# Designing a minibinder for a PemK/MazF family toxin

How can a helix grip the edge of a β-strand? This site, on a bacterial type II toxin-antitoxin system toxin of the PemK/MazF family, mixes exposed backbone groups with greasy side chains and charges of both signs. A binder must cover the nonpolar surface without stranding the polar groups.

Target: MAERGDVLRVKRRLGFGSERSGERVVVIQADPLNSALPTTLVVPLDTDPNAAPPSLAVRVSAAEAGAEEDHVAVPTQLQVTLLDRLAAGRVGRLRAGTLARLDEKLRLVLDL

Starting binder, 74 residues: MSGMAYLTYNILGFLEGAKDEDDYLEAALSFAFYIGAARRLEAKGKDVSEELKQLEEAHREAERKLEEARRARS

In silico complex, binder last:
């Protein structure tokens, strides 16, 4: 069951090709909705530090991403995804501080 | 460029990459999410009329494509 702050790999997501198995997203939808809906809200992670504008990028450590490389979260590519398109098994999880920084960038891009 | 304008600009490209029923469903749901976000800003007095126009057009297109894909499967 996906929880807010979990890092999972996607089978296929709009915004990058289906051939990119293992590409990572972070879940940002509230936990009660993750268990109630067939969909969730995700923000993609990218190993290219320039994937997001510097003012909107959020650093995610290799450890948090469950990976060998640091990532950046790209909040401008927030999207709805089907839970069936997320690979089984969480591979990482954002620390509370990292998730808080992502929340601030999401508020900025959504003007909340 | 406002955050909503930048976000709208990025998400509209999802239709260009969409190929199957699930892609169109994800696109339609994502556009609906951003329409809701833009409507909240409009209610606060923000001028998001261009963003709403673009998102609503994209949403109708995604729904049309989704329906076409579902009919082709049945």
């Amino acid at each position: 069951m996906a929880e807010r702050g979990d890092v999972l790999r996607v089978k296929r997501r709009l915004g990058f090709g289906s051939e990119r198995s293992g590409e990572r997203v972070v879940v940002i939808q509230a936990d009660p909705l993750n268990s109630a809906l067939p969909t969730t809200l995700v923000v993609p992670l990218d190993t290219d530090p320039n994937a997001a504008p510097p003012s909107l990028a959020v650093r995610v450590s290799a450890a948090e991403a469950g990976a060998e490389e640091d990532h950046v979260a790209v909040p401008t590519q927030l999207q709805v995804t089907l839970l069936d398109r997320l690979a089984a098994g969480r591979v990482g999880r954002l620390r509370a501080g990292t998730l808080a920084r992502l929340d601030e960038k999401l508020r900025l891009v959504l003007d909340l | 460029m406002s955050g909503m304008a930048y976000l709208t600009y990025n998400i509209l490209g999802f239709l260009e990459g969409a190929k199957d029923e699930d892609d169109y469903l994800e696109a339609a749901l994502s556009f609906a999410f951003y329409i809701g976000a833009a409507r909240r800003l409009e209610a606060k007095g923000k001028d998001v009329s261009e963003e709403l126009k673009q998102l609503e057009e994209a949403h109708r297109e995604a729904e049309r494509k989704l329906e076409e894909a579902r009919r082709a499967r049945s």

All structures and outcomes here are computed predictions, not measurements. Each step mutates the reference, the best binder so far. Residues belong to the binder unless marked as the target's.

## Step 1: leucine 29 to isoleucine, phenylalanine 33 to leucine, alanine 37 to isoleucine

Which way would these mutations move predicted binding?

Result: Downward. On helix 2, Phe33 rests against target Leu41, Leu78 and Leu110, whereas leucine only grazes the surface. Ile29 still meets target Val80, and Ile37 gains contact with target Leu110. Losing the ring may outweigh that gain.

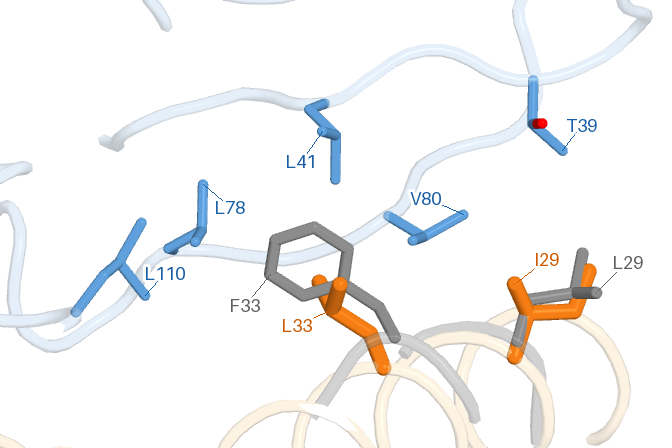
Leu33 and Ile29 near target Leu41, Leu78, Val80 and Leu110, with old side chains gray, new ones orange and target residues blue. Dashes in these pictures mark polar contacts in a single prediction; the discussion ignores those that don't recur across predictions.

## Step 2: asparagine 10 to alanine, isoleucine 11 to valine, aspartate 22 to asparagine

Is this variant predicted to bind more strongly?

Result: No, far more weakly. The model cannot place it reliably. In the reference, Asn10 and Ile11 on helix 1 brush target Thr76, Leu78 and Gln79, while Asp22 lies against target Leu82 and Arg85. Removing a negative charge beside arginine could hurt, but no mutation is isolated.

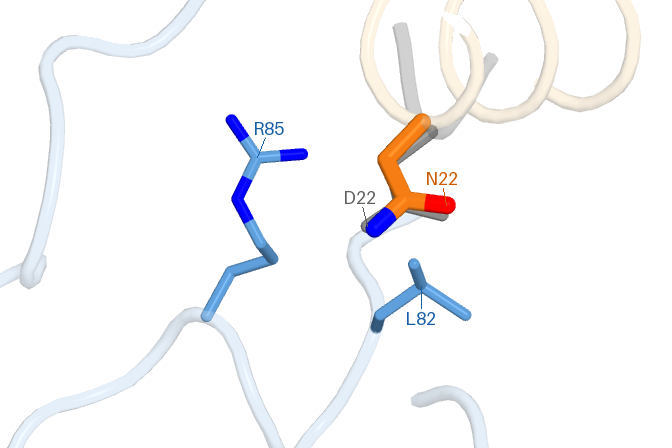
Aspartate 22 to asparagine, near target Leu82 and Arg85.

## Step 3: alanine 37 to valine, leucine 41 to methionine

Does predicted affinity rise above the reference?

Result: Yes, it is enhanced. Val37 reaches target Leu110, which alanine hardly meets, plausibly burying more nonpolar surface. Met41 keeps the contact with target Asp111, and Tyr6 shifts toward target Val109. Both mutations enter the reference.

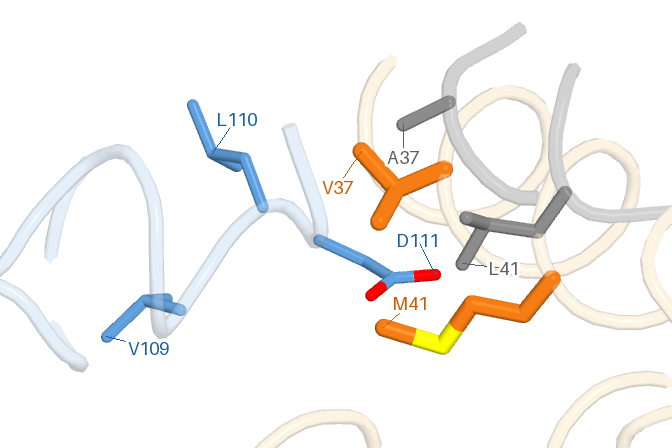
Met41 and Val37 with target Val109, Leu110 and Asp111.

## Step 4: aspartate 20 to glutamine, glutamate 26 to aspartate, arginine 40 to histidine

Better, worse or a tie for predicted binding?

Result: A tie. Asp26 preserves glutamate's hydrogen bonds to target Thr81 and the Leu82 backbone, and its salt bridge to target Arg85. Gln20 loses a bridge to target Arg12, but Asp22 gains one, perhaps compensating. His40 bonds to the target backbone at Asp111 instead of Leu110. The reference stands.

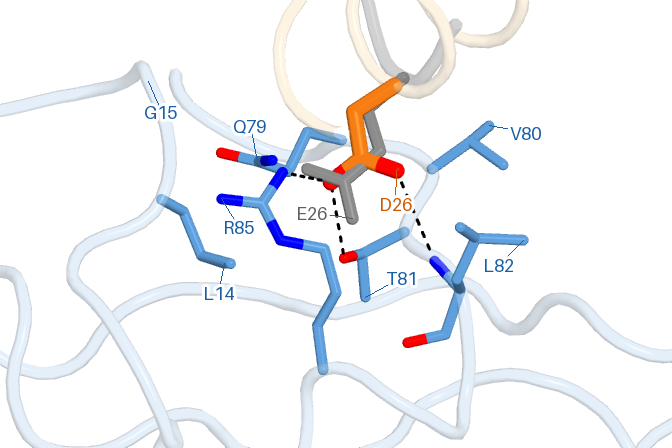
Glutamate 26 to aspartate, beside target Thr81, Leu82 and Arg85.

## Step 5: tyrosine 9 to leucine, serine 30 to glutamine, phenylalanine 33 to methionine

What is the computed binding verdict?

Result: Unfavorable, with weaker binding. Met33 touches target Leu78, Gln79 and Val80 but abandons target Leu41 and Leu110, a possible cause. Gln30 keeps serine's hydrogen bond to the target Val80 backbone. Neither residue at position 9 makes a lasting contact.

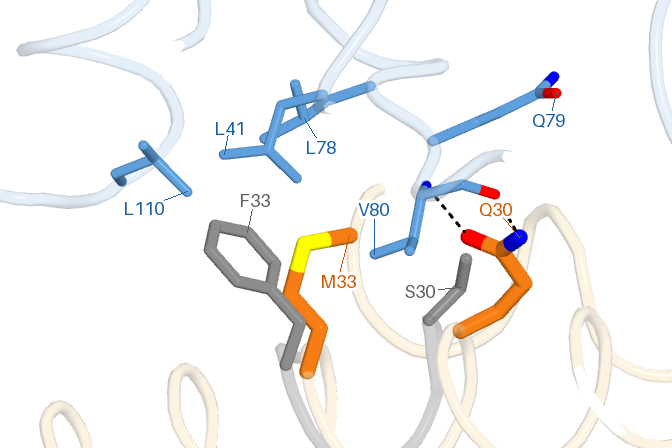
Met33 and Gln30 with target Leu41, Leu78, Gln79, Val80 and Leu110.

## Step 6: serine 30 to isoleucine

In what direction, if any, would modelled binding move?

Result: Sharply downward. No dependable complex emerges. Isoleucine cannot replace serine's hydrogen bond to the target Val80 backbone, and its branched bulk probably crowds the strand.

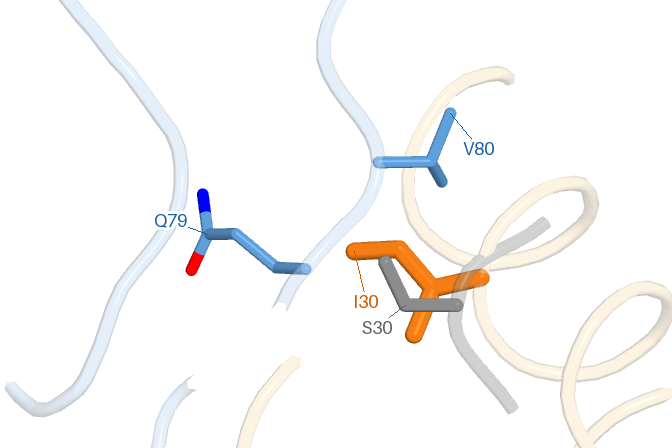
Serine 30 to isoleucine, near target Gln79 and Val80.

## Step 7: tyrosine 6 to methionine, phenylalanine 14 to asparagine, alanine 27 to valine

Is stronger binding predicted?

Result: Yes. Asn14 trades phenylalanine's contacts with target Gly15, Phe16 and Gln79 for a hydrogen bond to the target Leu14 backbone. A small amide may suit that loop. Met6 leaves target Val109 for Leu56, Leu7 reaches target Thr76 and Val109, and Val27 brushes target Leu14. All three mutations join the reference and share the credit.

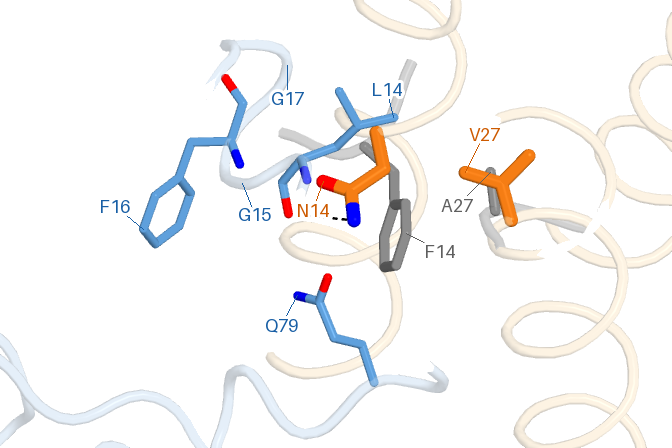
Asn14 and Val27 with target Leu14, Gly15, Phe16 and Gln79.

## Step 8: lysine 46 to arginine

Is computed affinity enhanced?

Result: No, it is comparable. Either cation on this binder loop forms a salt bridge with target Asp111, so charge probably matters more than shape. Lysine stays.

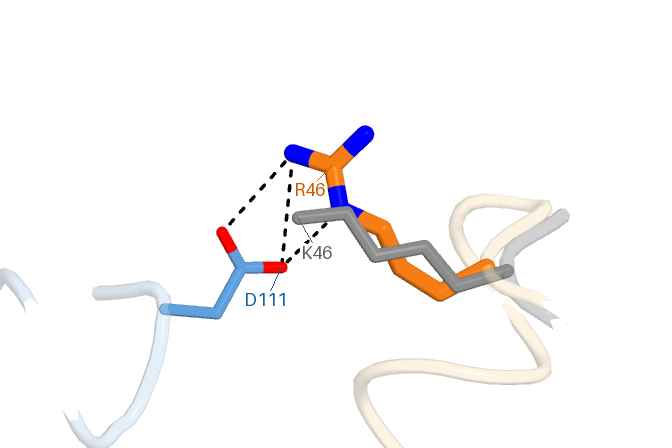
Lysine 46 to arginine, beside target Asp111.

## Step 9: asparagine 10 to lysine, glutamate 26 to leucine

How does predicted binding rate: better, worse or tied?

Result: Far worse. The binder's placement becomes uncertain. Leucine cannot reproduce Glu26's polar bonds to target Thr81, Leu82 and Arg85, and lysine may disrupt Asn10's hydrogen bond to the target Thr76 backbone. Either change could be responsible.

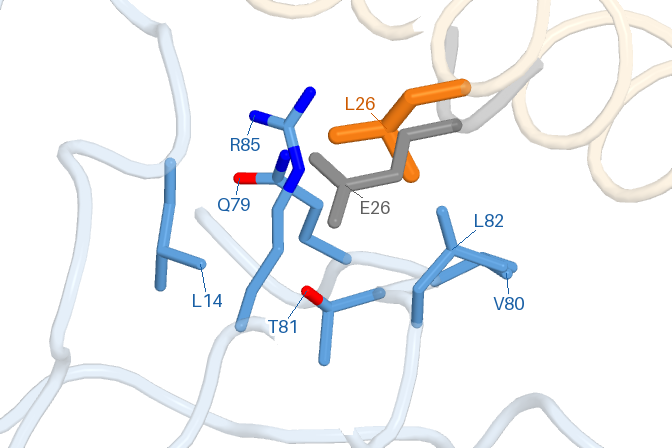
Glutamate 26 to leucine, near target Thr81, Leu82 and Arg85.

## Step 10: phenylalanine 33 to tyrosine

What is the verdict on predicted binding?

Result: Unfavorable. Both rings meet target Leu41 and Leu78, so contacts do not explain the drop. The added hydroxyl may be costly to bury among leucines.

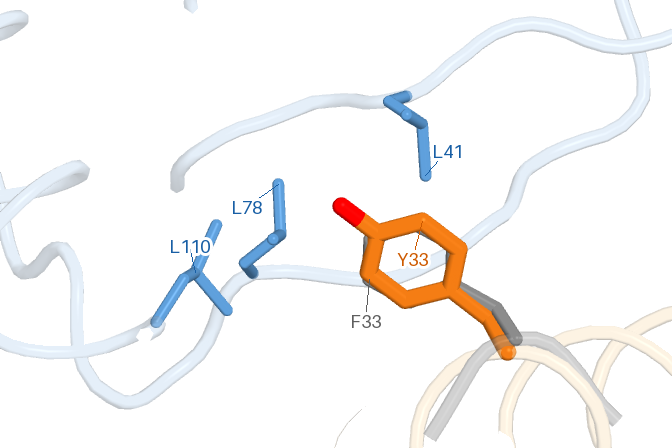
Phenylalanine 33 to tyrosine, with target Leu41, Leu78 and Leu110.

## Step 11: leucine 25 to valine

Which way would computed binding shift?

Result: It stays put. Both side chains only skim target Leu82, so shortening this helix 2 residue probably sacrifices little. Leucine stays.

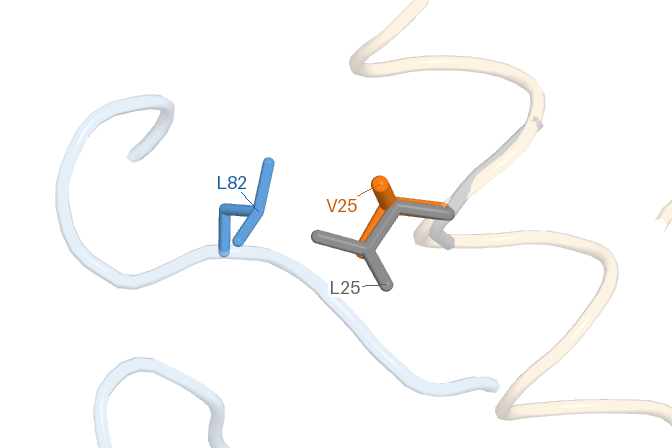
Leucine 25 to valine, near target Leu82.

## Step 12: glycine 13 to valine, glycine 17 to phenylalanine, serine 30 to isoleucine

Is this variant expected to bind more strongly?

Result: No, far more weakly. The model finds no trustworthy arrangement. On helix 1, Gly13 has no regular partner and Gly17 lies lightly against the target loop around Leu14. Ile30 alone causes a similar loss, so the glycine mutations cannot be judged.

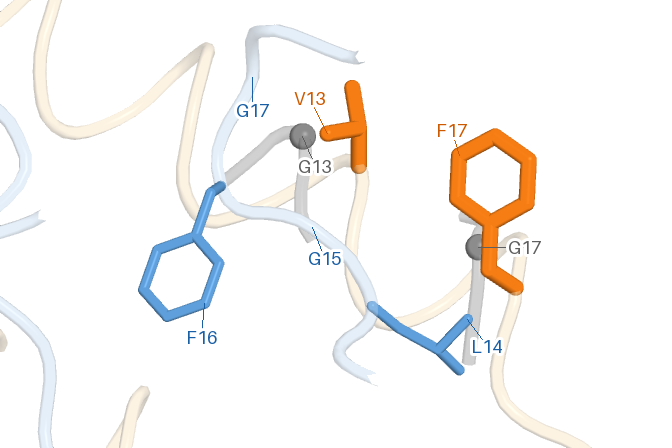
Phe17 and Val13 near target Leu14, Gly15, Phe16 and Gly17.

## Step 13: methionine 6 to glutamate

Does modelled affinity exceed the reference?

Result: No, it is comparable. Glu6 swaps contact with target Leu56 for Pro53 and adds a hydrogen bond to target Thr76. The position seems to accept polar or nonpolar chemistry. Methionine stays.

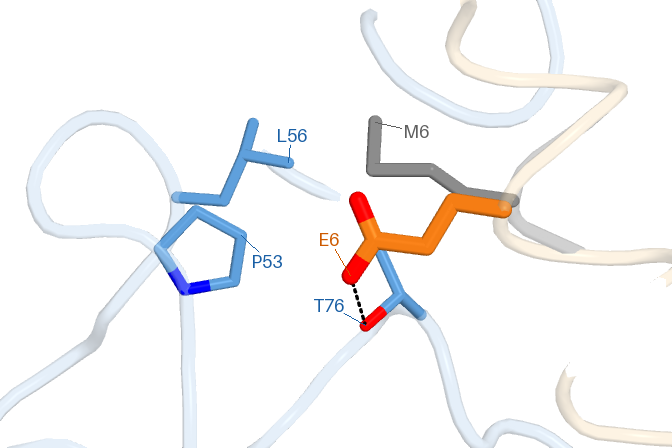
Methionine 6 to glutamate, with target Pro53, Leu56 and Thr76.

## Step 14: glycine 17 to tryptophan, serine 30 to glutamine, phenylalanine 33 to leucine

Is predicted binding better, worse or level?

Result: Worse. Trp17 adds contacts with target Leu14, Gly17, Ser18 and Glu19, and Gln30 retains the bond to target Val80. Leu33, however, loses target Leu41 and Leu78 and touches only Val80. The missing ring is again a suspect, though Gln30 may contribute.

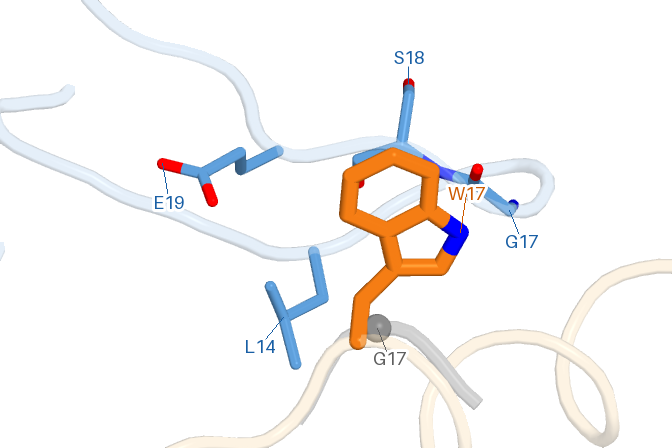
Glycine 17 to tryptophan, with target Leu14, Gly17, Ser18 and Glu19.

## Step 15: aspartate 20 to serine, phenylalanine 33 to glycine

What verdict does the model give on binding?

Result: Strongly unfavorable. No reliable bound structure appears. Glycine removes the ring from target Leu41 and Leu78 and may loosen helix 2. Serine also removes the charge that Asp20 now pairs with target Arg85.

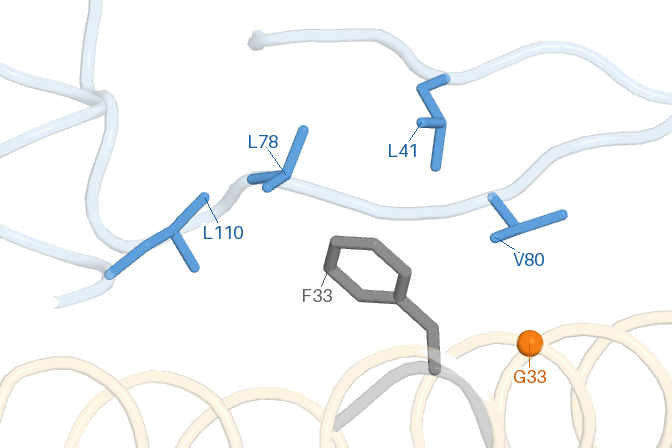
Phenylalanine 33 to glycine, near target Leu41, Leu78, Val80 and Leu110.

## Step 16: arginine 40 to lysine

Where would predicted binding move?

Result: It holds steady. Arg40 bonds to the target Asp111 backbone, while lysine finds no consistent partner. That bond apparently contributes little. Arginine stays.

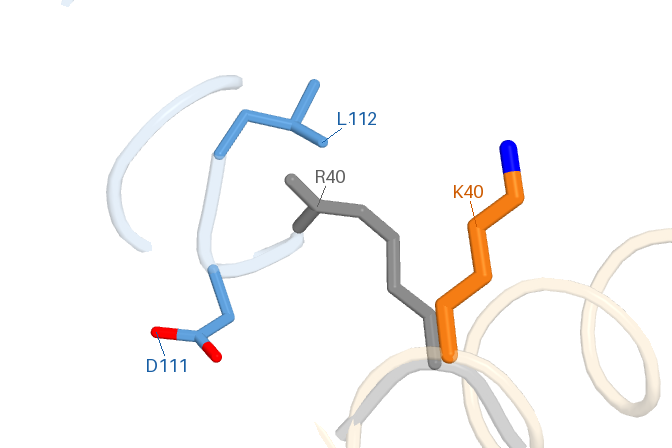
Arginine 40 to lysine, near target Asp111 and Leu112.

## Step 17: leucine 7 to methionine

Is this variant predicted to bind more tightly?

Result: Yes. Met7 keeps leucine's contacts with target Thr76 and Val109 and extends to target Leu110. Phe33 also regains target Leu110, although Met6 loses target Leu56. The longer, flexible chain probably fills this nonpolar patch better. Met7 enters the reference.

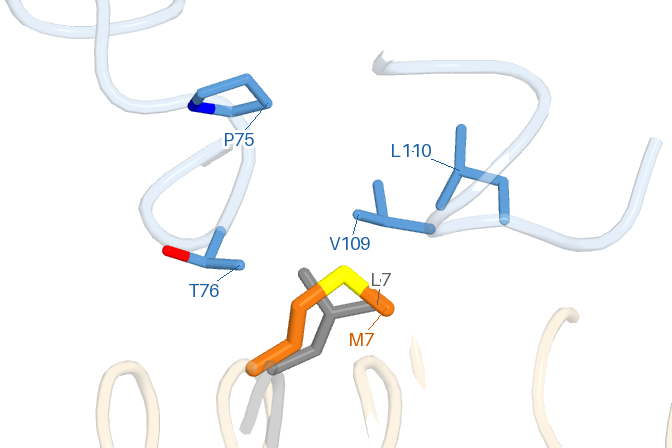
Leucine 7 to methionine, with target Thr76, Val109 and Leu110.

## Step 18: lysine 46 to arginine

With Met7 present, is predicted affinity enhanced?

Result: No, it is comparable. Arginine keeps both the contact and the salt bridge with target Asp111, again suggesting that either cation serves. Lysine stays.

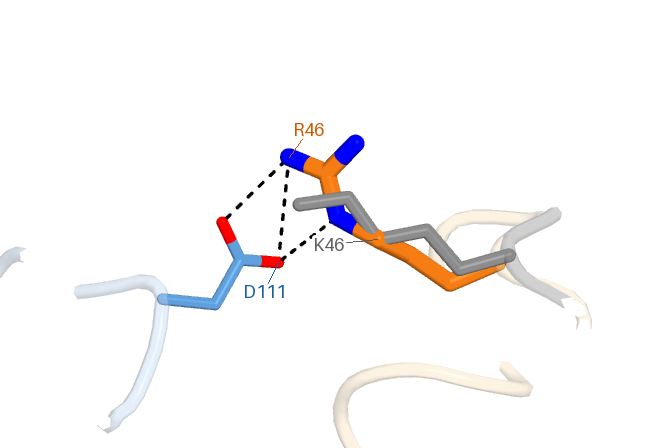
Arg46 in place of lysine, next to target Asp111.

## What this target wants

The best design is the step 17 reference, carrying Met6, Met7, Asn14, Val27, Val37 and Met41. It is predicted to bind far better than the start, with a confidently modelled interface.

Final binder: MSGMAMMTYNILGNLEGAKDEDDYLEVALSFAFYIGVARRMEAKGKDVSEELKQLEEAHREAERKLEEARRARS

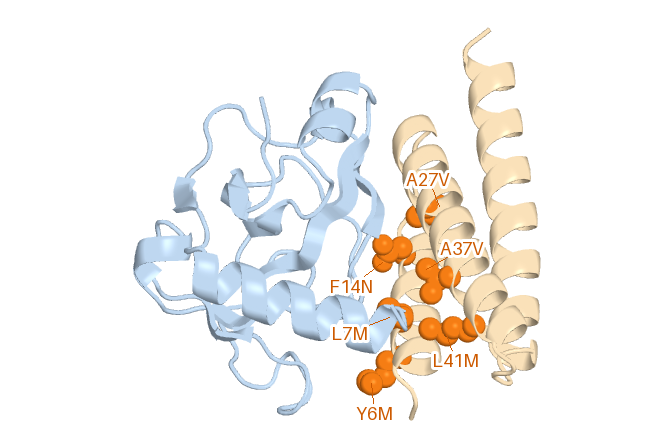
The final complex, target pale blue and binder pale orange, with side chains that differ from the start as orange spheres.

The predictions favor nonpolar cover for the target's leucine patch: phenylalanine at 33, methionine at 7 and, as a pair, valine at 37 with methionine at 41. Every variant replacing Phe33 loses ground, though only tyrosine is tested alone.

Along the target strand, they favor serine at 30 and a carboxylate at 26. Asn10 and Asn14 bond to neighboring loops, acidic residues at 20 and 23 face the target's arginines, and a cation at 46 meets target Asp111. Positions 6, 25 and 40 tolerate the changes tried.

The predictions argue against isoleucine at 30 and tyrosine at 33. Less certainly, they also discourage shrinking residue 33, replacing Asn10, or removing the charge at 22 or 26.